# Substitutions in a minibinder against an actinomycete cytochrome c domain

The binder covers a helix and its neighbouring loops on a cytochrome c domain-containing protein from Actinomycetota. This surface offers a proline, a tyrosine and a threonine to pack against, bordered by positively charged arginines. The binder, 85 residues long, meets it mainly with a β-sheet.

Target sequence: MVRKLAAVLSAALVLGACTGQPSSDATGEQIYRQICANCHGPNLEGRVGPALGPGSNAATQPDSYLETTILRGRGSMPSFRSTLDDEQVQRVISFIREVQGG

Starting binder sequence: MSEEEILRALRRILRRWSIREVQKRLARAIEKRGFKAVIVDDDVFVFEDDEVKAVIDLKKVEVYAEDPEGAERILSPVVREVEAQ

Folding the sequences together gives this model.
Amino acid sequence: MVRKLAAVLSAALVLGACTGQPSSDATGEQIYRQICANCHGPNLEGRVGPALGPGSNAATQPDSYLETTILRGRGSMPSFRSTLDDEQVQRVISFIREVQGG
Amino acid sequence: MSEEEILRALRRILRRWSIREVQKRLARAIEKRGFKAVIVDDDVFVFEDDEVKAVIDLKKVEVYAEDPEGAERILSPVVREVEAQ
Repeated sequence: MVRKLAAVLSAALVLGACTGQPSSDATGEQIYRQICANCHGPNLEGRVGPALGPGSNAATQPDSYLETTILRGRGSMPSFRSTLDDEQVQRVISFIREVQGG
Repeated sequence: MSEEEILRALRRILRRWSIREVQKRLARAIEKRGFKAVIVDDDVFVFEDDEVKAVIDLKKVEVYAEDPEGAERILSPVVREVEAQ
């Protein structure tokens, strides 16, 4: 009887964040997977949105280009100004650059 | 030029040339003045020292800028030049 109670408490620690808004402490990779990957691919290979990985146009542009595009949106890419704060935007950019080899 | 004057001039330029041709002409005029221009889709991004100063959206005929007065200062002579071509 005591062992079954311990298992229930362990299951209660799994908090799934099913919201569209990332947690304030989410890593750039976590933010990318939650928000960006559906359009840009889980490996930055491109799908509906353009590729973001090595050899992409984004790989040749300064960070301000990525920041402006994320904050402004472009075409079918929505603005994320109300979804991500400035630090979260920088974390996503840093993750994208890491994948690009930077 | 004010933002509205810049947008009216862009509309006149777009009556004469395709978006692709307008992008090329704007980019040349921007770079002649010491700024960097990048063409992406139907846009022209304008950089000073690797910072985006303006995005010219030629499909919607809009200008995005975090500093509108700075953008107008950069874009006024650019748009005047291209319109005069």

All structures and binding effects described here are computed, not measured. At each step, a script makes substitutions in the best design so far, called the reference, and the variant is compared with it. Substituted residues always belong to the binder.

## Phe45→Leu + Phe47→His + Glu51→Leu

On the second strand, Phe45 rests against target Tyr65 and Thr68, and Phe47 against target Pro62 and Tyr65. Glu51, on the third strand, grazes target Ser64. Once these substitutions are adopted, the binder is predicted to bind far more loosely. No reliable bound arrangement emerges. Replacing both phenyl rings with smaller or more polar groups probably weakens the packing around target Tyr65.

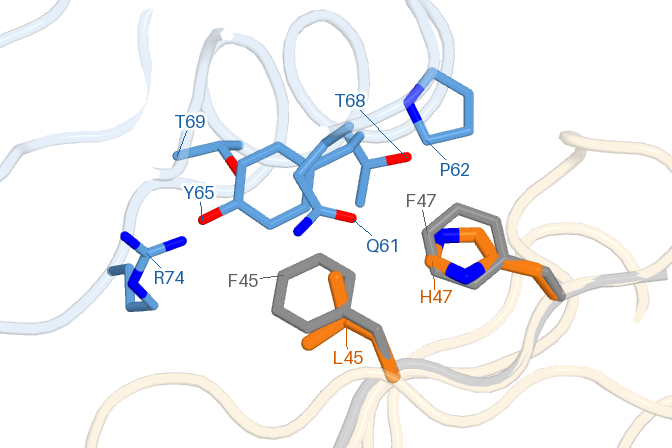
Phe45→Leu + Phe47→His overlaid on the reference pose near target Pro62, Tyr65 and Thr68, with old side chains gray, new ones orange and target residues blue. Dashes in these pictures mark polar contacts in a single prediction; the description keeps to bonds found in a majority of the models.

## Phe45→Asn + Val52→Ala + Asp57→Asn

Phe45 covers target Tyr65 and Thr68. On the third strand, Val52 contacts target Ser64 and Thr68 and makes a backbone hydrogen bond to the serine, while Asp57 forms a salt bridge with target Arg72. Against the reference, this variant likely loses heavily on binding. Its placement becomes uncertain. Alanine could keep the backbone bond, so lost nonpolar surface and lost charge are more plausible causes.

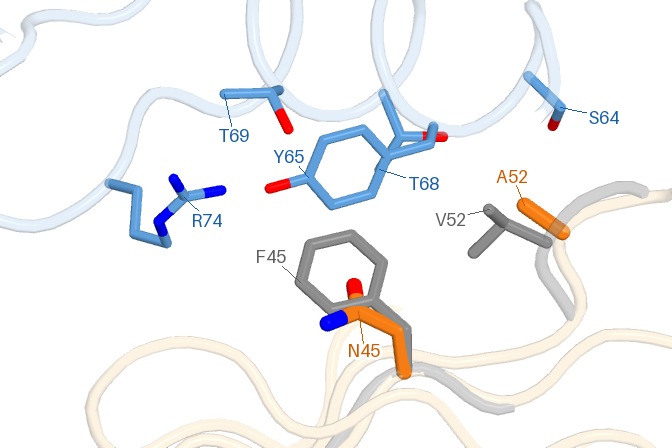
Val52→Ala + Phe45→Asn overlaid on the reference pose beside target Ser64, Tyr65 and Thr68.

## Phe35→Tyr + Asp41→Glu + Glu72→Lys

Asp41, in a loop, forms a salt bridge with target Arg74. Phe35, also in a loop, and Glu72, in the third helix, have no lasting target contacts. In silico, the variant's affinity is on par with the reference, which is retained. Glu41 preserves the bridge, suggesting that either acid can reach this flexible arginine.

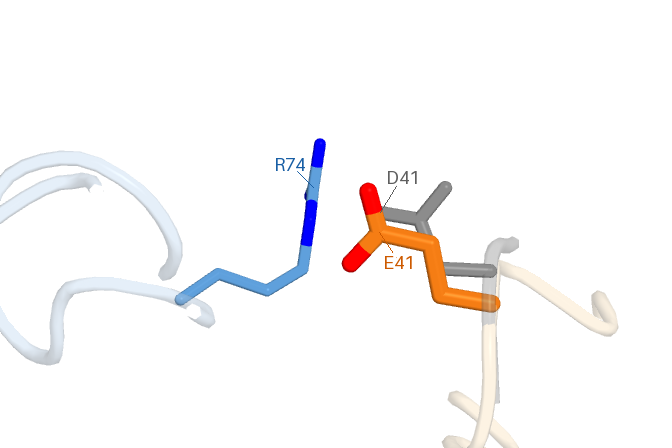
Asp41→Glu beside target Arg74.

## Phe45→Leu + Asp50→Asn

Phe45 lies on target Tyr65 and Thr68, and the loop residue Asp50 lies against target Pro62. Modelling places the variant far below the reference, without a dependable pose. Leucine is hydrophobic but lacks a flat aromatic face, which may matter here, although neutralising Asp50 could also contribute.

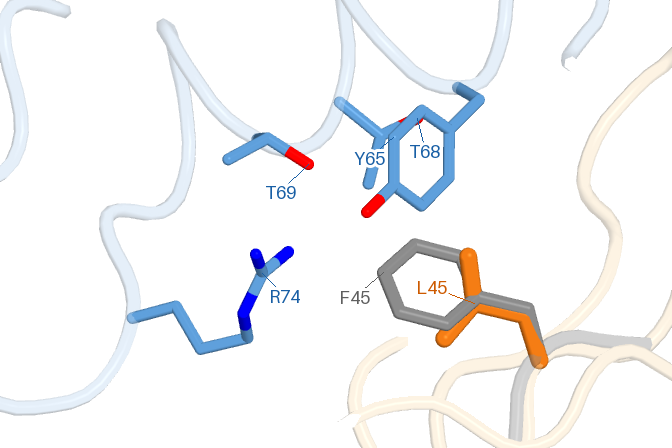
Phe45→Leu overlaid on the reference pose near target Tyr65 and Thr68.

## Lys36→Glu + Asp43→Ser

Lys36, on the first strand, only brushes target Pro62, whereas Asp43, on the second, pairs with target Arg72. These substitutions appear strongly detrimental to predicted binding, and the complex is no longer well defined. Serine cannot replace the salt bridge, a likely cost that cannot be separated from the charge reversal at position 36.

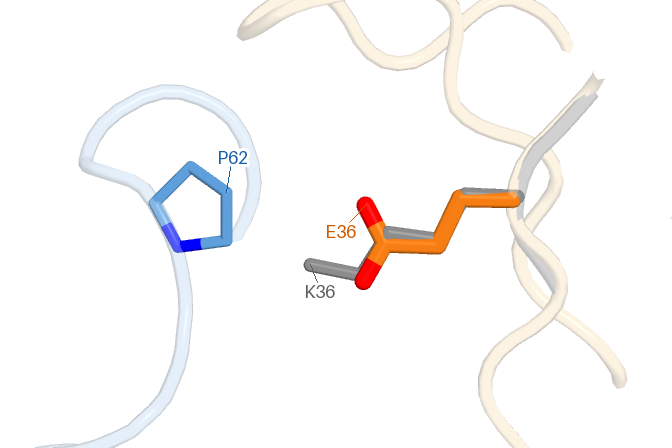
Lys36→Glu overlaid on the reference pose near target Pro62.

## Lys36→Val + Phe45→Thr + Asp50→Met

Lys36 and Asp50 both meet target Pro62, the former only faintly, and Phe45 covers target Tyr65 and Thr68. If these substitutions are applied, binding is expected to fall sharply. No convincing pose remains. Threonine probably covers too little of the helix, and the more hydrophobic residues at positions 36 and 50 offer no rescue.

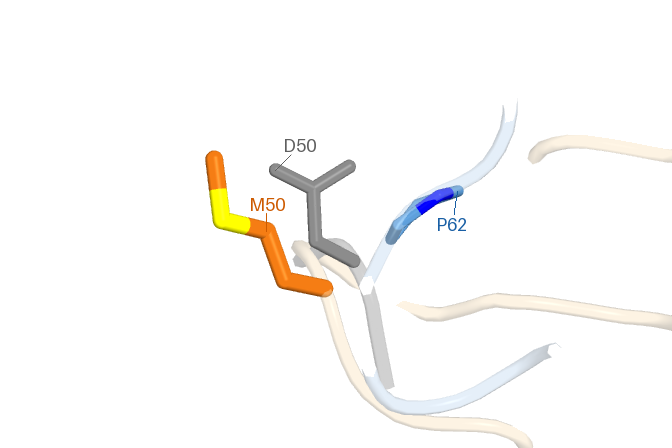
Asp50→Met overlaid on the reference pose beside target Pro62.

## Lys36→Leu + Glu51→Asp

Both original residues are peripheral, with Lys36 skimming target Pro62 and Glu51 skimming target Ser64. With this pair adopted, the modelled binder holds the target much more loosely and has no settled position. Such slight contacts do not explain the loss. Aspartate is a poor strand former, so a disturbed sheet is one possibility.

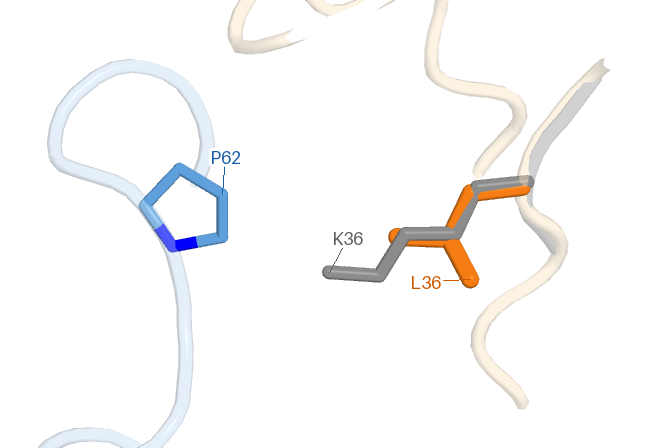
Lys36→Leu overlaid on the reference pose near target Pro62.

## Glu51→Lys + Tyr64→Ala + Glu66→Ala

Binder Tyr64, on the fourth strand, lies against target Thr68 and Arg72 and hydrogen-bonds to target Arg81. The loop residue Glu66 forms a salt bridge with that same Arg81, while Glu51 grazes target Ser64. The variant likely loses to the reference by a wide margin, and its docking is unresolved. The alanines remove both partners of target Arg81, and the added lysine may further disfavour an arginine-rich surface.

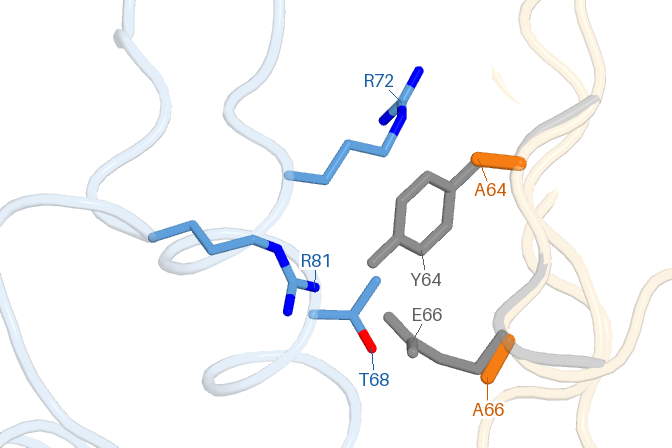
Tyr64→Ala + Glu66→Ala overlaid on the reference pose beside target Thr68, Arg72 and Arg81.

## Val40→Tyr + Phe45→Tyr + Pro68→Val

Val40, on the first strand, contacts target Tyr65 and Arg74, and Phe45 contacts target Tyr65 and Thr68. Binder Pro68, in the third helix, makes no regular contact. In silico, affinity improves, and the variant becomes the reference.

Tyr45 now packs against target Tyr65 and Arg74 and hydrogen-bonds to target Thr69 and Arg74. Of the two partners of Val40, Tyr40 keeps only target Arg74, and the salt bridge from binder Asp41 to that arginine disappears. A ring with a hydroxyl plausibly suits position 45 because it serves both the nonpolar patch and its polar rim. The three substitutions nevertheless share the credit.

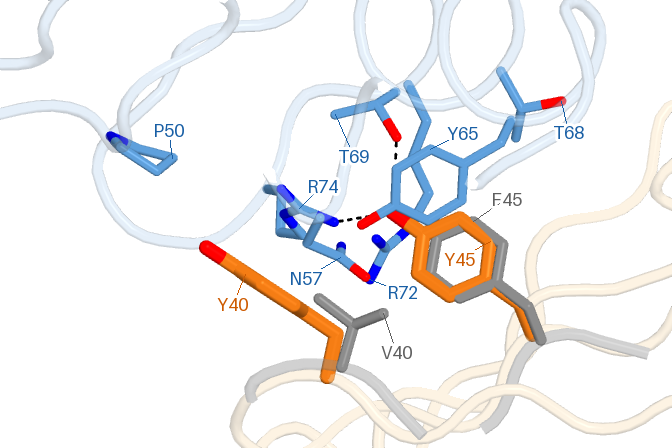
Phe45→Tyr + Val40→Tyr among target Tyr65, Thr69 and Arg74.

## Tyr45→Lys + Glu51→Asp + Glu66→Lys

Tyr45 links target Tyr65, Thr69 and Arg74, Glu51 brushes target Ser64, and Glu66 pairs with target Arg81. The calculation puts this variant far beneath the reference, with no trustworthy pose. Beyond sacrificing a ring and a salt bridge, it would set two lysines near target arginines, where repulsion is likely.

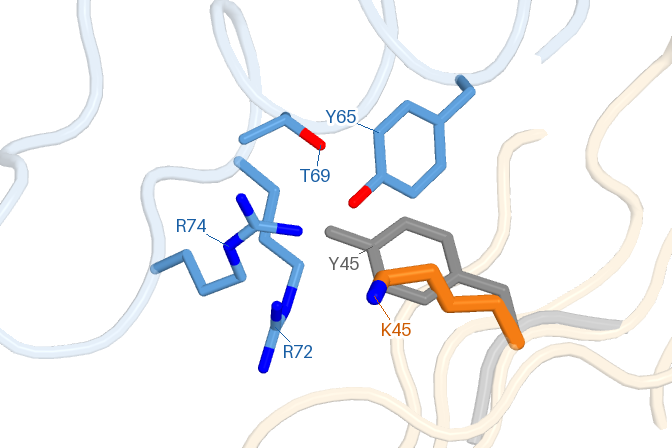
Tyr45→Lys overlaid on the reference pose near target Tyr65, Thr69 and Arg74.

## Val38→Thr + Glu51→Val

Val38, on the first strand, rests on target Gln61, and Glu51 has its marginal contact with target Ser64. The pair appears beneficial to predicted binding and is carried forward. Thr38 only grazes the glutamine, and Val51 the serine, so new contacts do not account for the gain. Valine favours β-strands and may steady the sheet, while threonine keeps a branched shape with added polarity.

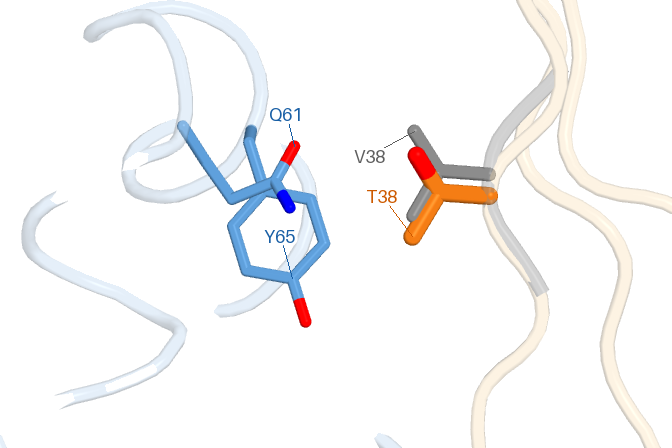
Val38→Thr near target Gln61 and Tyr65.

## Glu3→Asp + Lys60→Arg

Neither Glu3, in the first helix, nor Lys60, in a loop, engages the target. If both are replaced, binding is expected to stay flat, so the reference stands. The new residues conserve charge and remain out of contact, consistent with the lack of effect.

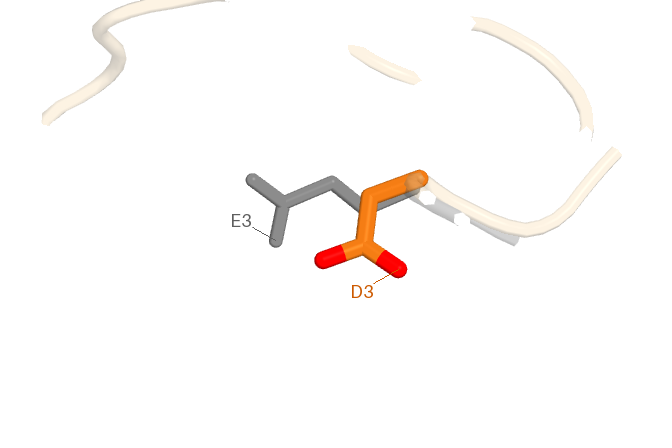
Glu3→Asp, with no target residue near enough to show.

## Leu14→Gly + Leu58→Gly + Lys60→Arg

Leu14 sits in the first helix, and Leu58 and Lys60 in a loop, all without persistent target contacts. Once this variant is adopted, the binder is predicted to bind more tightly, and it becomes the reference. None of the new residues gains a contact, leaving the improvement unexplained. Arg60 accompanied no gain in the previous step, which hints at the glycines. Gly58 might ease the backbone next to binder Asp57, a partner of target Arg72.

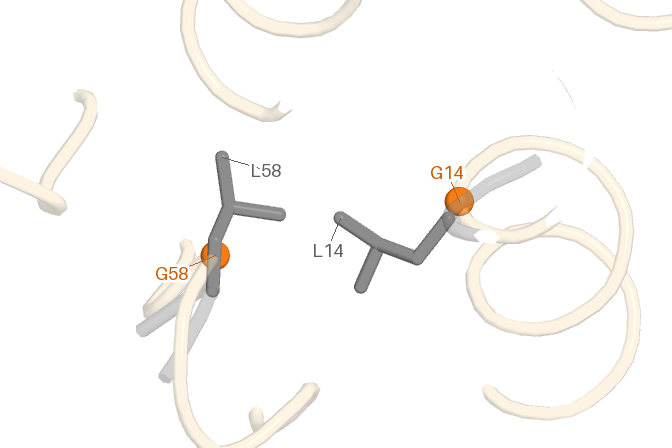
Leu14→Gly + Leu58→Gly, with no target residue within drawing range.

## Glu3→Asp + Phe35→Tyr + Lys59→Gly

Glu3 in the first helix and the loop residues Phe35 and Lys59 have no regular partners on the target. Against the reference, the variant likely ties on binding and is set aside. Its new side chains also stay clear, and another loop glycine brings no evident benefit.

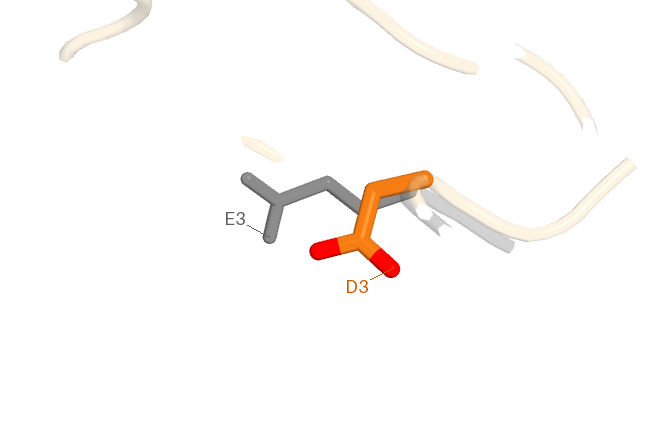
Glu3→Asp, shown without any nearby target residue.

## Trp17→Ser + Lys59→Gly

Trp17 and Lys59 occupy loops and form no stable target contacts. Computed affinity matches that of the reference, which is kept. Neither replacement engages the target, which probably explains why even the loss of a tryptophan is tolerated.

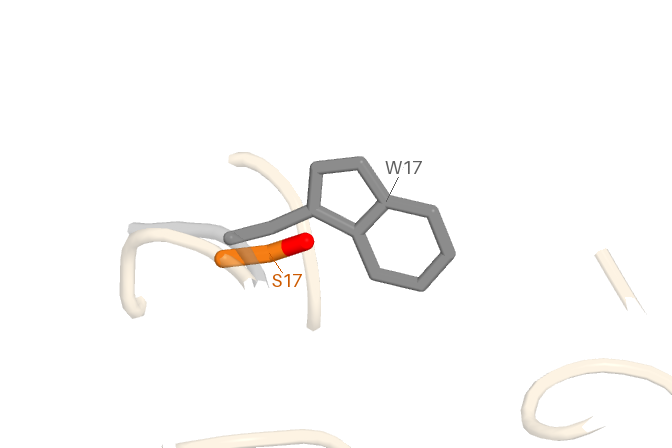
Trp17→Ser, too far from the target for its residues to appear.

## Asp43→Gln + Tyr45→Glu + Val55→Tyr

Asp43 pairs with target Arg72, and Val55, on the third strand, packs against the same arginine. Tyr45 contacts target Tyr65, Thr69 and Arg74. Modelling ranks the variant far below the reference and finds no secure pose. Glutamate might complement an arginine but cannot reproduce a ring's packing. Meanwhile, target Arg72 loses an acidic partner and may be crowded by the larger Tyr55.

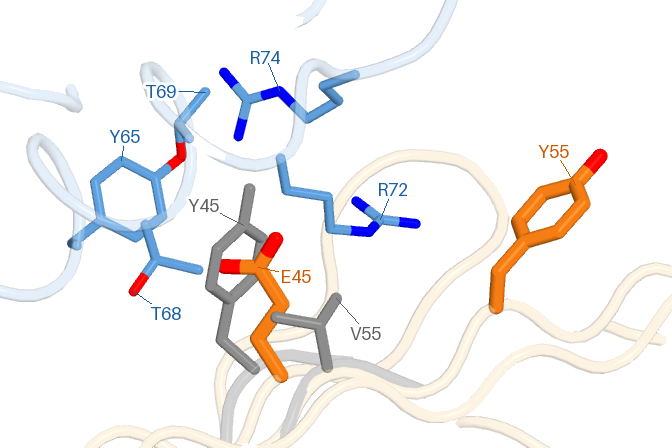
Tyr45→Glu + Val55→Tyr overlaid on the reference pose near target Tyr65, Arg72 and Arg74.

## Thr38→Val + Tyr40→Ile + Tyr45→Trp

Thr38 grazes target Gln61, and Tyr40 lies against target Arg74. Tyr45 packs against target Tyr65 and Arg74, with hydrogen bonds to target Thr69 and Arg74. The combination appears highly detrimental to predicted binding.

A pose does persist. Val38 has no lasting contact, Ile40 meets target Tyr65 and Arg74, and Trp45 spreads over target Tyr65, Thr68, Thr69 and Arg74. Both hydrogen bonds from position 45 are gone, however, suggesting that broader packing cannot replace the hydroxyl. The other two substitutions may add to the loss.

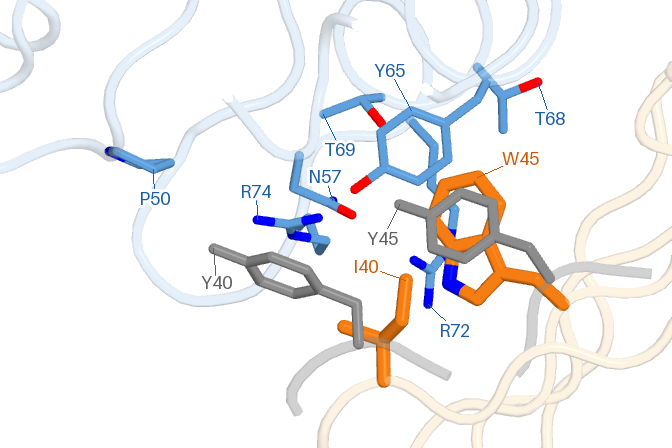
Tyr45→Trp + Tyr40→Ile among target Tyr65, Thr68, Thr69 and Arg74.

## Ile30→Thr + Glu72→Leu

Binder Ile30 and Glu72 belong to the second and third helices, and neither holds a target contact. If they are substituted, binding is expected to remain level, and the reference is unchanged. The replacements likewise stay off the interface, presumably leaving the binding face undisturbed.

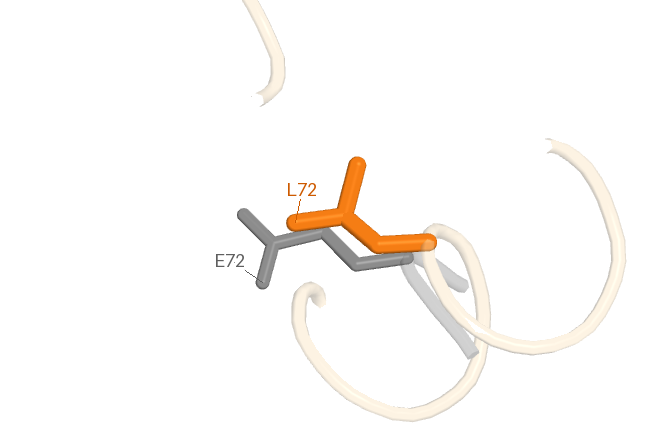
Glu72→Leu, with no target residue close enough to include.

## The resulting design

The best design carries Val40→Tyr + Phe45→Tyr + Pro68→Val, then Val38→Thr + Glu51→Val, and finally Leu14→Gly + Leu58→Gly + Lys60→Arg. It is predicted to bind far better than the starting design, with a confidently modelled interface.

Final binder sequence: MSEEEILRALRRIGRRWSIREVQKRLARAIEKRGFKATIYDDDVYVFEDDVVKAVIDGKRVEVYAEDVEGAERILSPVVREVEAQ

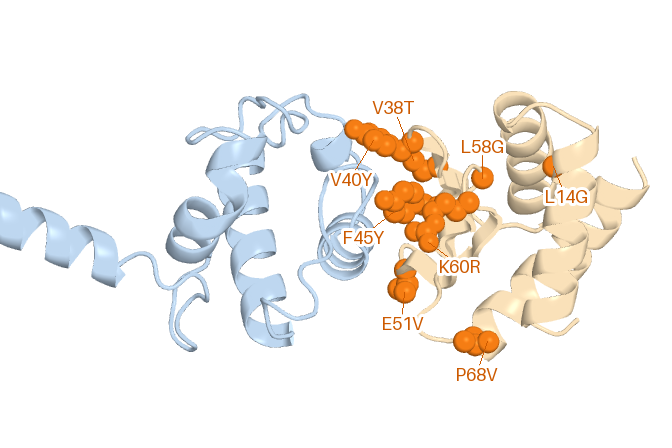
The whole final complex, with the target pale blue, the binder pale orange and side chains that differ from the start as orange spheres.

## What the predictions favour on this surface

The predictions favour an aromatic centre with acidic residues at its edges. At binder position 45 they prefer tyrosine, which packs against target Tyr65 and hydrogen-bonds to target Thr69 and Arg74. Binder Tyr40 also lies against that arginine. Binder Phe47 covers target Pro62 and Tyr65, with binder Asp50 alongside the proline, and binder Val52 fits against target Ser64 and Thr68.

Target Arg72 is met by two acids, binder Asp43 and Asp57, and by packing from binder Val55 and Tyr64. Target Arg81 takes a hydrogen bond from binder Tyr64 and a salt bridge from binder Glu66. The bridge from binder Asp41 to target Arg74 seems dispensable once the new tyrosines are present. At the margin, β-branched Thr38 and Val51 are favoured as a pair.

The predictions argue against non-aromatic residues or tryptophan at position 45, against removing the acids facing target Arg72 and Arg81, and against placing lysine opposite the arginines. Every variant that replaces binder Lys36 also fares badly, despite its slight contact. Because the substitutions always come in groups, these preferences remain inferences from recurring patterns.